# Reading a nanobody interface on a GntR-type helix-turn-helix domain

How does a small binder hold a surface that is greasy in the middle and charged around the edge? That is the problem posed by this target, an HTH gntR-type domain-containing protein from Bacillaceae. Proteins of the GntR family are typically DNA-binding transcription regulators. The binder is a nanobody, numbered sequentially along its chain, as is the target.

Both the structures and the outcomes below come from a structure prediction model, and no experiment has tested them.

Target sequence: MEYPLKLKSIKRKTLSDMVVDEIITLLTTGKLKPGDKLPSELELVEMLNVSRSVLREALISLETLGVIERRTKEGTFISHKIGTRPYHLMLLLQRI

Starting nanobody: QVQLQESGGGLVEAGGSLRLSCLGSGLIDDLLMMGWFRQAPGKEREFVASIFVISDSTNYADSVKGRFTISRDNAKNTVYLQMSSLKPEDTAVYYCAGIPKGSPRVWGQGTQVTVSS

Here is the predicted structure of the unmutated complex.
């Protein structure tokens, strides 16, 4: 059994990972700021042409990282606490 | 508020090409994504293509992949849809759409594309 080199083995990002990456990019460039409201799940599903389950997975990932906060009956917002956790700083620096 | 205006629609023979344009004005800095939808008579509006305003990452409906290309001109606040290898089933009103932070999505007025056989 032989392995290709890791550099030659292209790791495919899931659709969910791509959504997460795009939201992080919007944050690192200042297009989204702490406290901003994200578009609704319906709007994102339609504009991204992804399933609701793919989008929900991405939003759960972002929530777990502390990037977004869900507020009952108000929607989903960029956390005001962005940048207060070590992983936030590493994510922001890597994407600049 | 953001305003979107489409142009470039018209009549074209099957196999032909058209380029649609969508010019954004107003609070365009609020836009996170832009895209194209279409609606044929008696059918629901359907997704065609979208693009992120910063990364320029694109998404396409399977029915247009390989034939349509979405692109953006940062300097002109304009999104394009280059349509090639057009088929009669591509006949529809094409709508530009923009997603601002905080919803709801904004729409242009639409431009008619008619593909004759």
């Amino acid at each position: 059994m032989e392995y290709p080199l890791k550099l030659k083995s292209i790791k495919r990002k899931t659709l969910s990972d791509m959504v997460v990456d795009e939201i992080i990019t919007l944050l690192t460039t200042g297009k989204l700021k702490p406290g901003d409201k994200l578009p609704s799940e319906l709007e994102l599903v339609e504009m991204l042409n992804v399933s609701r389950s793919v989008l929900r997975e991405a939003l759960i990932s972002l929530e777990t990282l502390g990037v977004i906060e869900r507020r009952t009956k108000e929607g989903t917002f960029i956390s005001h606490k962005i940048g207060t956790r070590p992983y936030h700083l590493m994510l922001l620096l890597q994407r600049i | 508020q953001v305003q979107l205006q489409e142009s470039g629609g018209g009549l074209v023979e099957a196999g032909g090409s058209l380029r649609l344009s969508c010019l954004g004005s107003g609070l365009i800095d609020d836009l996170l994504m832009m895209g194209w939808f279409r609606q044929a008579p008696g059918k629901e509006r359907e997704f065609v293509a979208s693009i992120f305003v910063i990364s320029d990452s694109t998404n396409y409906a399977d029915s247009v992949k390989g034939r349509f290309t979405i692109s953006r001109d940062n300097a002109k606040n304009t999104v394009y849809l280059q349509m090639s290898s057009l088929k009669p089933e591509d006949t529809a009103v094409y709508y530009c759409a923009g997603i601002p932070k905080g919803s709801p999505r904004v729409w242009g007025q639409g431009t008619q594309v008619t593909v004759s056989s």

The target's Leu26, Leu32, Pro39, Met47 and Leu48 offer nonpolar surface. Around them lie acidic residues, Glu22, Asp36, Glu43 and Glu46, and the basic Lys31 and Lys37. A binder must cover the first group without leaving the second unsatisfied. In the starting model, CDR2 lies over Glu22 and Leu48, CDR1 reaches Lys31 and the nonpolar centre, and CDR3 spans Asp36 to Met47. This design is the first baseline.

## 1. p.Ser55Thr

The first variant carries p.Ser55Thr in CDR2, and it is expected to be a weaker binder than the baseline. Ser55 hydrogen-bonds to the target's Glu22. Thr55 keeps that bond and adds contact with Glu22 and Thr25, while Leu32 of the binder gains contact with Lys31. The contacts therefore don't explain the loss. The baseline keeps Ser55.

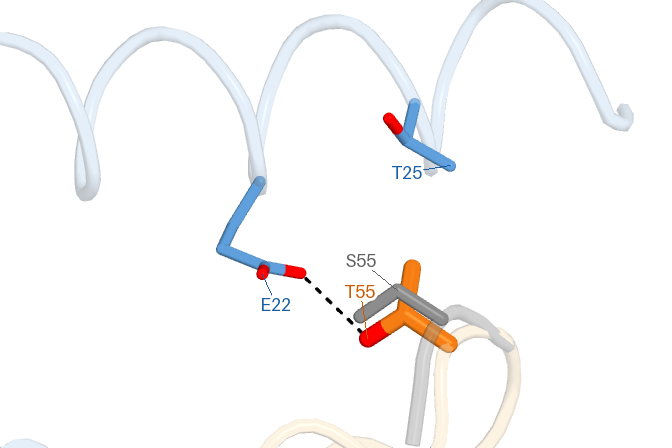
Close-up of p.Ser55Thr, with the old side chain in gray, the new one in orange and the target's Glu22 and Thr25 in blue. Each close-up shows one of several predicted models, with close polar atoms joined by dashes; some don't hold up in repeat predictions, and the text doesn't count them.

## 2. p.Leu31Thr

With p.Leu31Thr in CDR1, computed binding goes down sharply. Leu31 sits at the rim and makes only marginal contact with the target's Lys31. With threonine there, the model finds no reliable placement for the nanobody. Threonine is smaller and more polar, which may matter, but so slight a contact can't account for so large a drop. Leu31 stays.

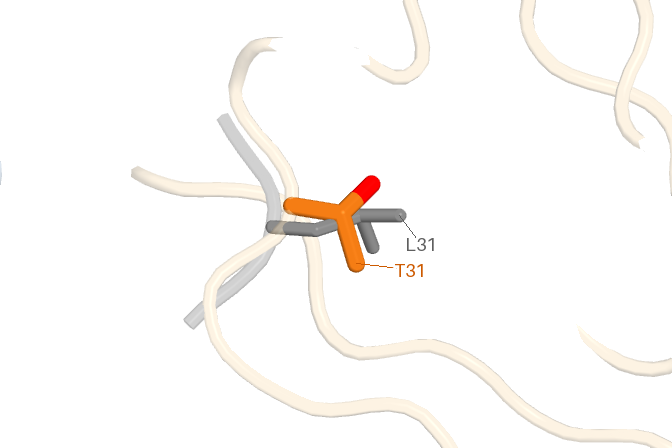
Close-up of p.Leu31Thr, with no target residue near enough to be drawn.

## 3. p.Ser57Lys

The edit p.Ser57Lys, in CDR2, is predicted to be strongly damaging. In the baseline, Ser57 hydrogen-bonds to the target's Glu22. A lysine might seem a natural partner for that acid, yet the model loses confidence in the whole binding pose. The likely problem is size, since lysine is much longer than serine and opposite charge alone evidently doesn't compensate. The baseline is unchanged.

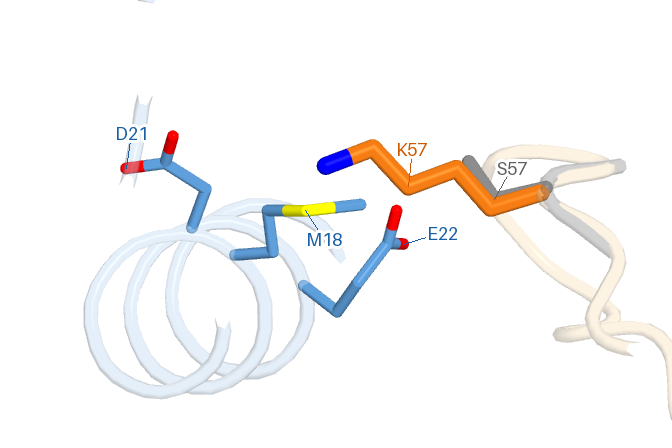
Close-up of p.Ser57Lys laid onto the baseline's pose, with the target's Met18, Asp21 and Glu22.

## 4. p.Phe52Arg

Next comes p.Phe52Arg in CDR2, for which predicted affinity decreases by a large margin. Phe52 lies against the target's Glu22 and Leu48, so its ring covers both an acid and a nonpolar side chain. Arginine could in principle pair with Glu22, but no dependable pose emerges. A plausible reason is that a charged group is a poor replacement for a nonpolar ring beside Leu48. Phe52 remains.

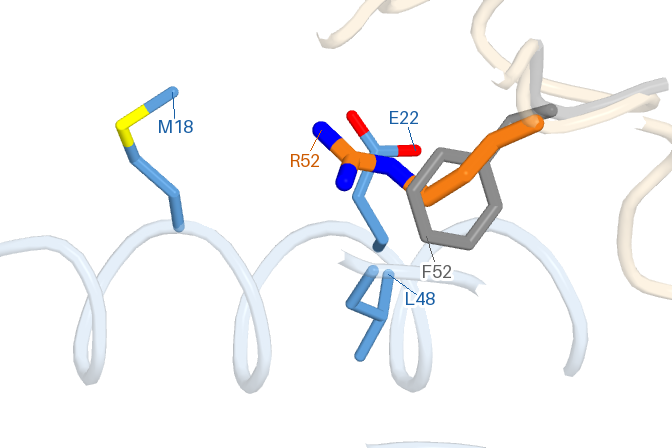
Close-up of p.Phe52Arg laid onto the baseline's pose, with the target's Met18, Glu22 and Leu48.

## 5. p.Asn59Glu

For p.Asn59Glu, at the end of CDR2, the predicted effect is strongly negative. Asn59 only grazes the target's Met47 and Leu48 in the baseline. Once glutamate replaces it, the predicted complex is no longer well defined. The edit puts a negative charge next to two nonpolar side chains, which probably disfavors the contact. Asn59 is retained.

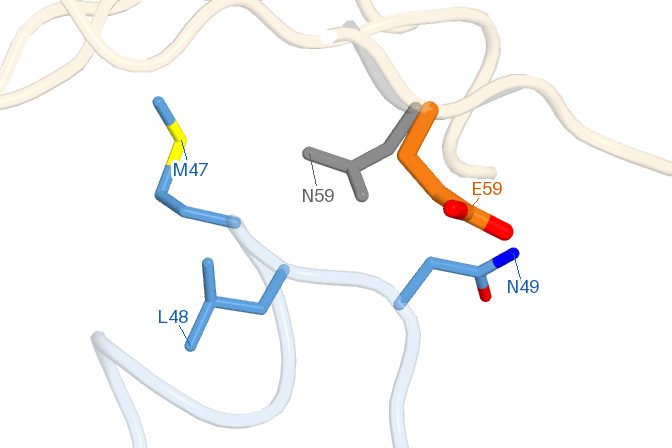
Close-up of p.Asn59Glu laid onto the baseline's pose, with the target's Met47, Leu48 and Asn49.

## 6. p.Ser103Tyr

The CDR3 edit p.Ser103Tyr gives a variant that is expected to be a much weaker binder. Ser103 is a small residue with a glancing contact to the target's Glu43. Tyrosine offers far more surface, but the model can't place the binder with any certainty. The side chain may simply be too bulky here, though the baseline contacts say little either way. Ser103 stays in the baseline.

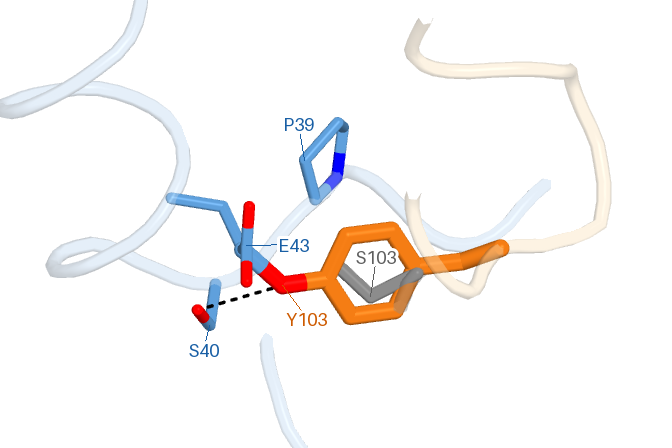
Close-up of p.Ser103Tyr, with the target's Pro39, Ser40 and Glu43.

## 7. p.Phe52Gln

Position 52 is edited again, this time as p.Phe52Gln, and computed binding falls steeply. The baseline's Phe52 touches the target's Glu22 and Leu48. Glutamine is uncharged, yet it too leaves the model without a trustworthy pose. Charge is therefore not needed to explain a failure here; loss of the nonpolar aromatic ring fits both this variant and the arginine one. The baseline still has Phe52.

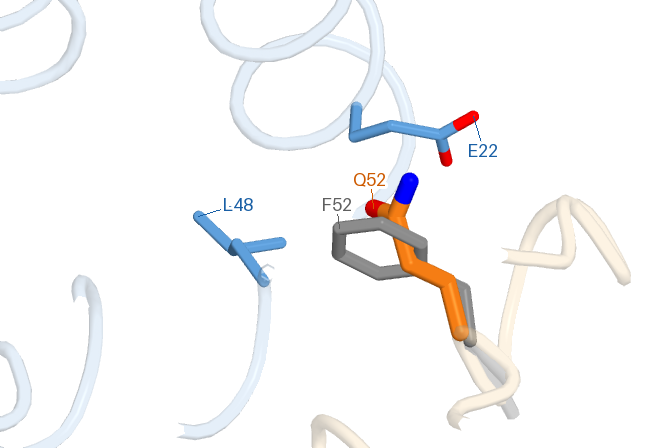
Close-up of p.Phe52Gln laid onto the baseline's pose, with the target's Glu22 and Leu48.

## 8. p.Asp29Trp

In CDR1, p.Asp29Trp is predicted to be damaging, though less severely than the edits that cost the model its pose. The backbone of Asp29 hydrogen-bonds to the target's Lys31. Trp29 holds no lasting contact with the target, so that bond is gone and the large ring gains nothing in return. Tryptophan's bulk may disturb the local backbone. Asp29 is kept.

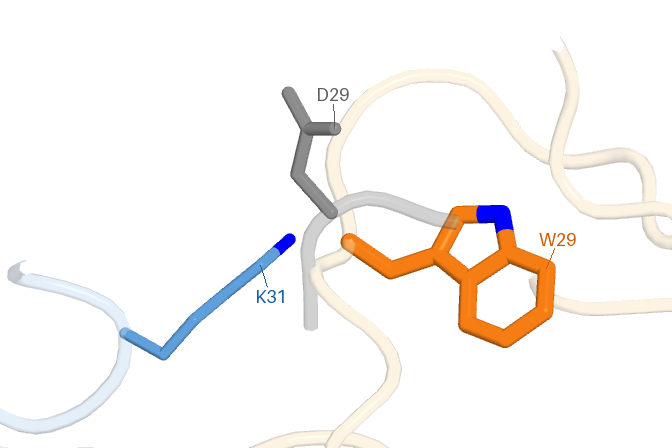
Close-up of p.Asp29Trp, with the target's Lys31.

## 9. p.Ser103Val

A second edit at position 103, p.Ser103Val, is also expected to weaken binding greatly. The serine it replaces has just a slight contact with the target's Glu43. Valine is far smaller than tyrosine, yet confidence in the pose disappears again, so bulk alone is a less convincing explanation. Both replacements are larger than serine, but the recorded contacts don't show why that should cost so much. The baseline stands.

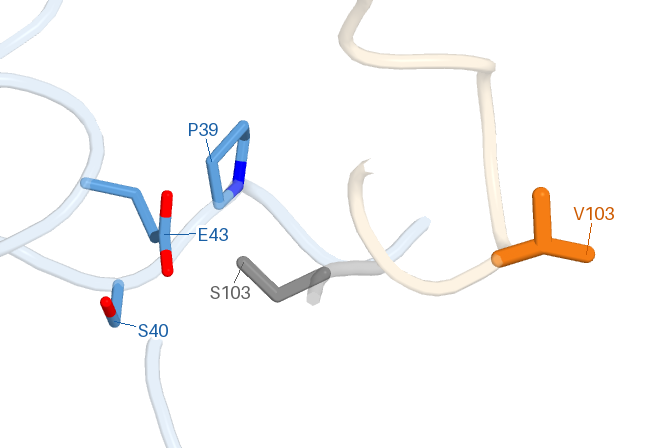
Close-up of p.Ser103Val laid onto the baseline's pose, with the target's Pro39, Ser40 and Glu43.

## 10. p.Ser57Gln

The variant with p.Ser57Gln in CDR2 is expected to be a weaker binder, without the collapse seen for lysine. Ser57 donates its place to a longer amide, and the modelled hydrogen bond to the target's Glu22 is lost, although Gln57 still rests against that residue. Touching an acid is probably worth less than hydrogen-bonding to it. Ser57 remains.

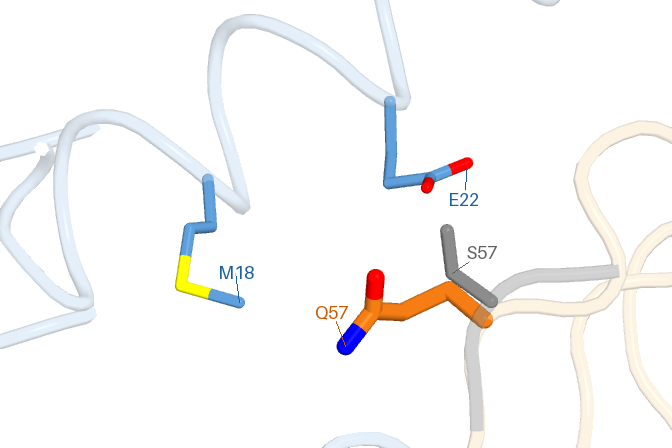
Close-up of p.Ser57Gln, with the target's Met18 and Glu22.

## 11. p.Ala97Gly

At the start of CDR3, p.Ala97Gly removes a single methyl group, and the prediction is a large loss of affinity. Ala97 has only a light contact with the target's Met47. With glycine, the model stops giving a consistent answer for where the nanobody sits. Losing a little nonpolar surface beside Met47 points in the right direction but seems too small a change to be the whole explanation. Ala97 stays.

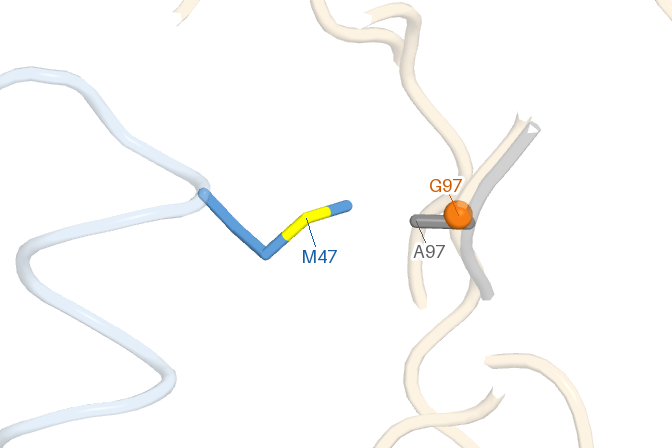
Close-up of p.Ala97Gly, with the target's Met47.

## 12. p.Gly102Asn

In CDR3, p.Gly102Asn is predicted to be highly advantageous, and the variant becomes the new baseline. Gly102 has a backbone-to-backbone hydrogen bond with the target's Lys37. Asn102 keeps it, and its side chain adds hydrogen bonds to Asp36 and to the backbone of Lys37. Arg105 of the binder loses some packing against Glu46. The likely gain is a polar side chain where glycine had none, facing a polar stretch of the target.

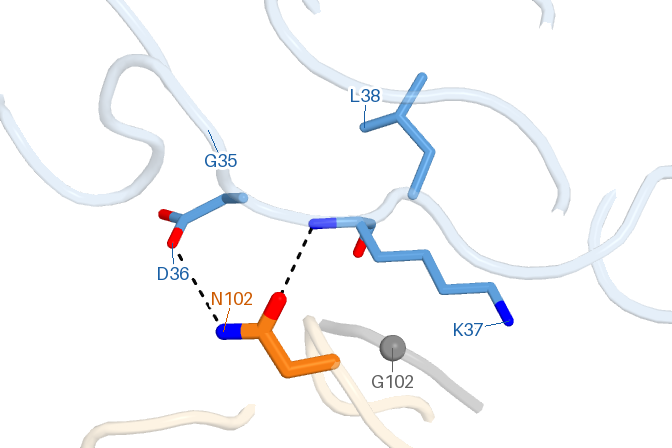
Close-up of p.Gly102Asn, with the target's Gly35, Asp36, Lys37 and Leu38.

## 13. p.Arg105Val

Tested on the baseline that now carries Asn102, p.Arg105Val in CDR3 sends computed binding down by a wide margin. Arg105 forms a salt bridge with the target's Glu46, and its backbone hydrogen-bonds to Glu43, which it also touches. Valine has no charge to offer either acid, and the model no longer commits to a pose. Loss of the salt bridge is the simplest reading. Arg105 is kept.

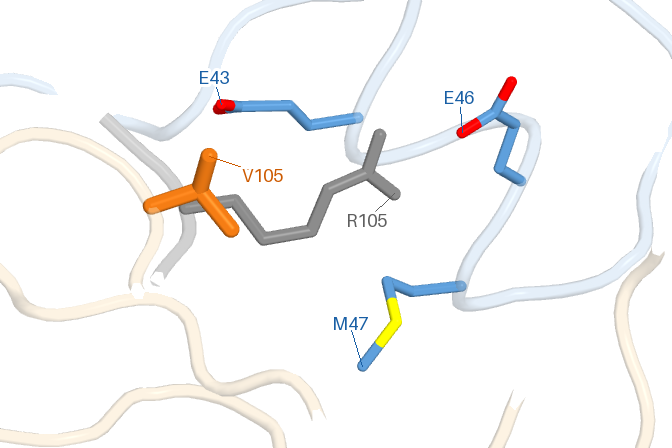
Close-up of p.Arg105Val laid onto the baseline's pose, with the target's Glu43, Glu46 and Met47.

## 14. p.Phe52Tyr

The CDR2 edit p.Phe52Tyr keeps the aromatic ring and adds a hydroxyl, and it is predicted to be severely damaging. In the current baseline, Phe52 contacts the target's Glu22, Leu26 and Leu48. Tyrosine is the closest relative of phenylalanine, yet the predicted pose becomes unreliable. An aromatic ring is evidently not sufficient; the added polar group may sit badly near the two leucines. Phe52 holds its place.

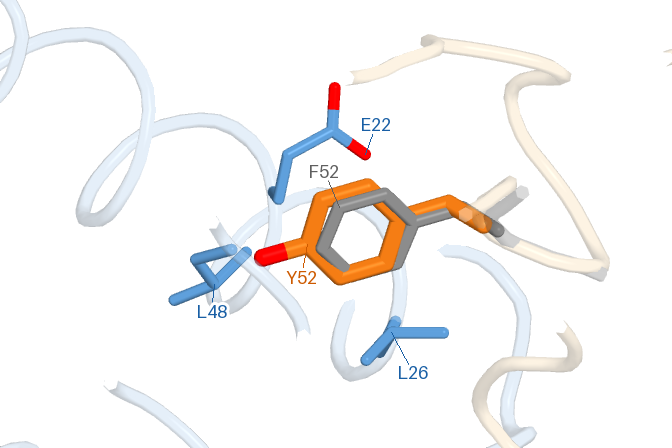
Close-up of p.Phe52Tyr, with the target's Glu22, Leu26 and Leu48.

## 15. p.Phe52Trp

With p.Phe52Trp, another aromatic swap in CDR2, predicted affinity increases clearly, and the baseline now carries both Asn102 and Trp52. The new side chain keeps the contacts with the target's Glu22, Leu26 and Leu48 and extends to Ile23. Asn59 of the binder gives up its packing on Leu48. Tryptophan's larger aromatic surface probably covers more of this nonpolar patch than phenylalanine can.

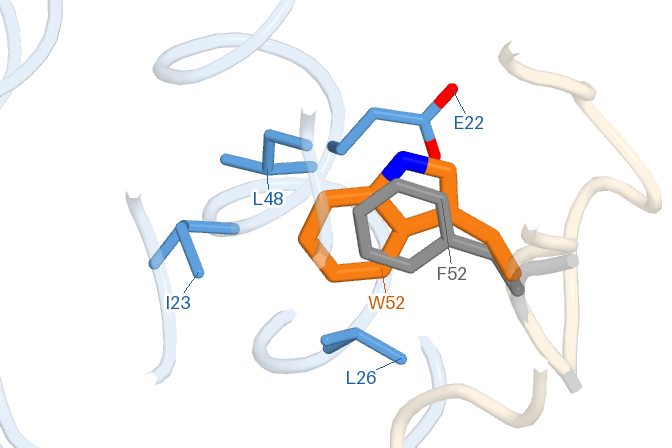
Close-up of p.Phe52Trp, with the target's Glu22, Ile23, Leu26 and Leu48.

## 16. p.Arg105Ile

Isoleucine now replaces the CDR3 arginine, as p.Arg105Ile, and the variant is expected to bind much more weakly. Arg105 still pairs with the target's Glu46 in the baseline, hydrogen-bonds to Glu43 through its backbone, and lies against Glu43 and Met47. Isoleucine might suit Met47, but it can't answer the acids, and no secure pose is predicted. The result agrees with the valine variant. Arg105 stays.

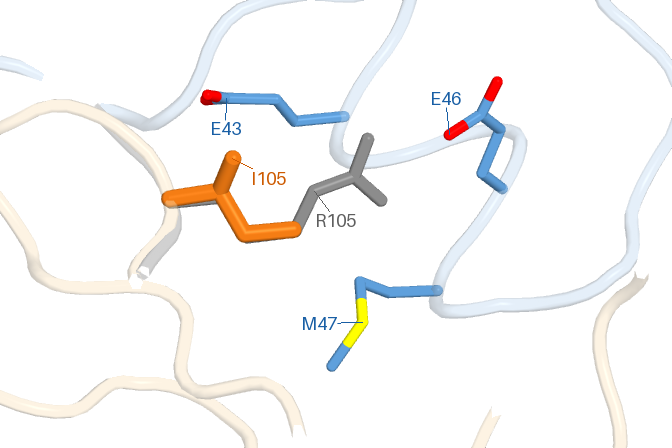
Close-up of p.Arg105Ile laid onto the baseline's pose, with the target's Glu43, Glu46 and Met47.

## 17. p.Ser55Thr, on the newer baseline

The first edit returns in a changed background: p.Ser55Thr is now predicted to be tolerated, with computed binding about level. Thr55 again keeps the hydrogen bond to the target's Glu22 and touches Glu22 and Thr25, and Val53 of the binder gains contact with Lys31. The extra methyl group appears to bring no net benefit. Without an improvement, the baseline retains Ser55.

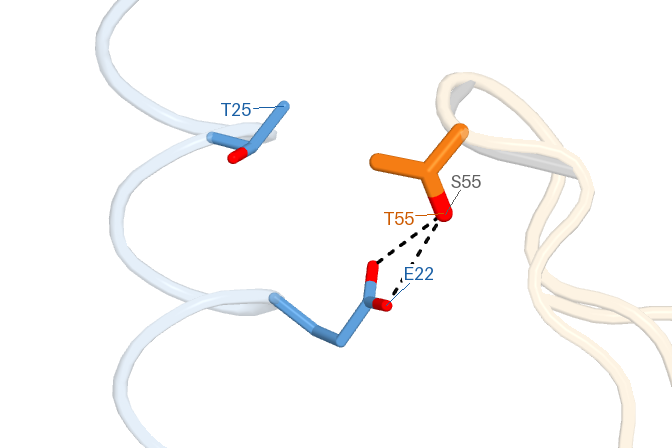
Close-up of p.Ser55Thr in the newer baseline, with the target's Glu22 and Thr25.

## 18. p.Met34Arg

In CDR1, p.Met34Arg is predicted to be heavily damaging. Met34 has a faint contact with the target's Met47, one nonpolar side chain near another. Arginine brings length and a positive charge to that spot, and the model can no longer position the binder convincingly. A charge with no acidic partner recorded at this position is a reasonable suspect. Met34 is retained.

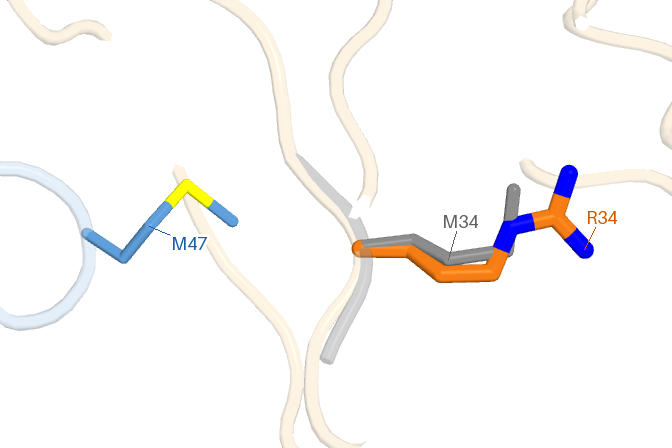
Close-up of p.Met34Arg laid onto the baseline's pose, with the target's Met47.

## 19. p.Asn59His

The last edit, p.Asn59His in CDR2, has a strongly negative predicted effect. Asn59 skims the target's Met47 and Leu48. Histidine, like glutamate before it, leaves the complex without a believable pose. Since the two replacements differ in charge and shape, no single property explains both, and the weak baseline contacts offer little help. Asn59 stays.

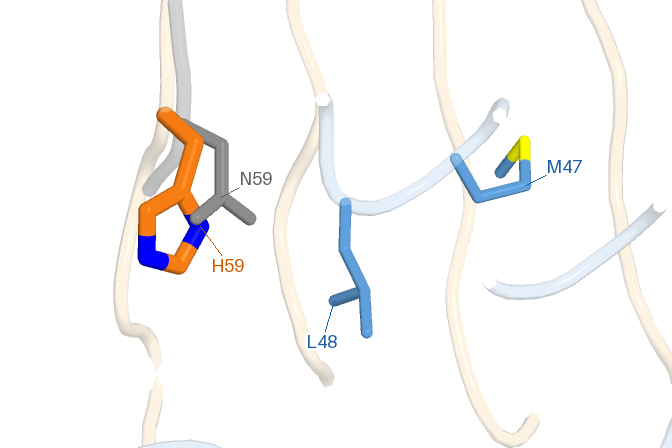
Close-up of p.Asn59His laid onto the baseline's pose, with the target's Met47 and Leu48.

## The overall best design

The best design is the last baseline, which differs from the start by p.Gly102Asn and p.Phe52Trp. It is expected to be a much stronger binder than the starting nanobody, and its predicted interface is confident.

Final nanobody: QVQLQESGGGLVEAGGSLRLSCLGSGLIDDLLMMGWFRQAPGKEREFVASIWVISDSTNYADSVKGRFTISRDNAKNTVYLQMSSLKPEDTAVYYCAGIPKNSPRVWGQGTQVTVSS

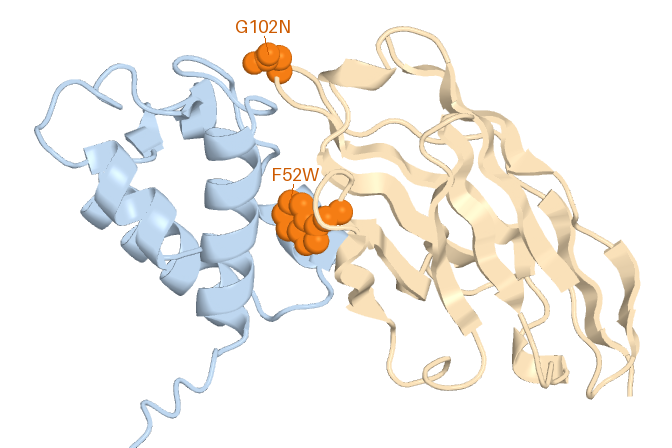
The whole final complex, with the target in pale blue, the binder in pale orange and the side chains that differ from the start as orange spheres.

## What this target wants from a binder

The predictions favor a broad, nonpolar aromatic side chain at position 52, against the target's Glu22, Ile23, Leu26 and Leu48. Tryptophan does better than phenylalanine, while tyrosine, glutamine and arginine all fail. At position 102, a small polar side chain that can hydrogen-bond to Asp36 and the backbone of Lys37 is favored over glycine; asparagine is the only replacement tried.

Position 105 appears to need arginine's positive charge facing Glu46 and Glu43, as neither valine nor isoleucine substitutes for it. Near Glu22, positions 55 and 57 suit small hydroxyl side chains. Threonine at 55 ranges from worse to neutral depending on the background, and at 57 both glutamine and lysine lose ground.

Some positions are sensitive for reasons the contacts don't reveal. Leu31, Met34, Asn59, Ala97 and Ser103 barely meet the target, yet every edit tried there is predicted to be costly, so a weak contact is no licence to change a residue. Asp29 is also best left alone, since its backbone bond to Lys31 is lost with tryptophan.

Other residues, including Leu32, Ile99 and Lys101, make substantial modelled contacts, with Lys101 forming a salt bridge to Asp36. They were never varied, so their importance is inferred from the contacts alone. Overall, the predictions favor filling the nonpolar patch, matching the acids with well-placed polar or positive groups, and avoiding long or charged side chains where no partner is waiting.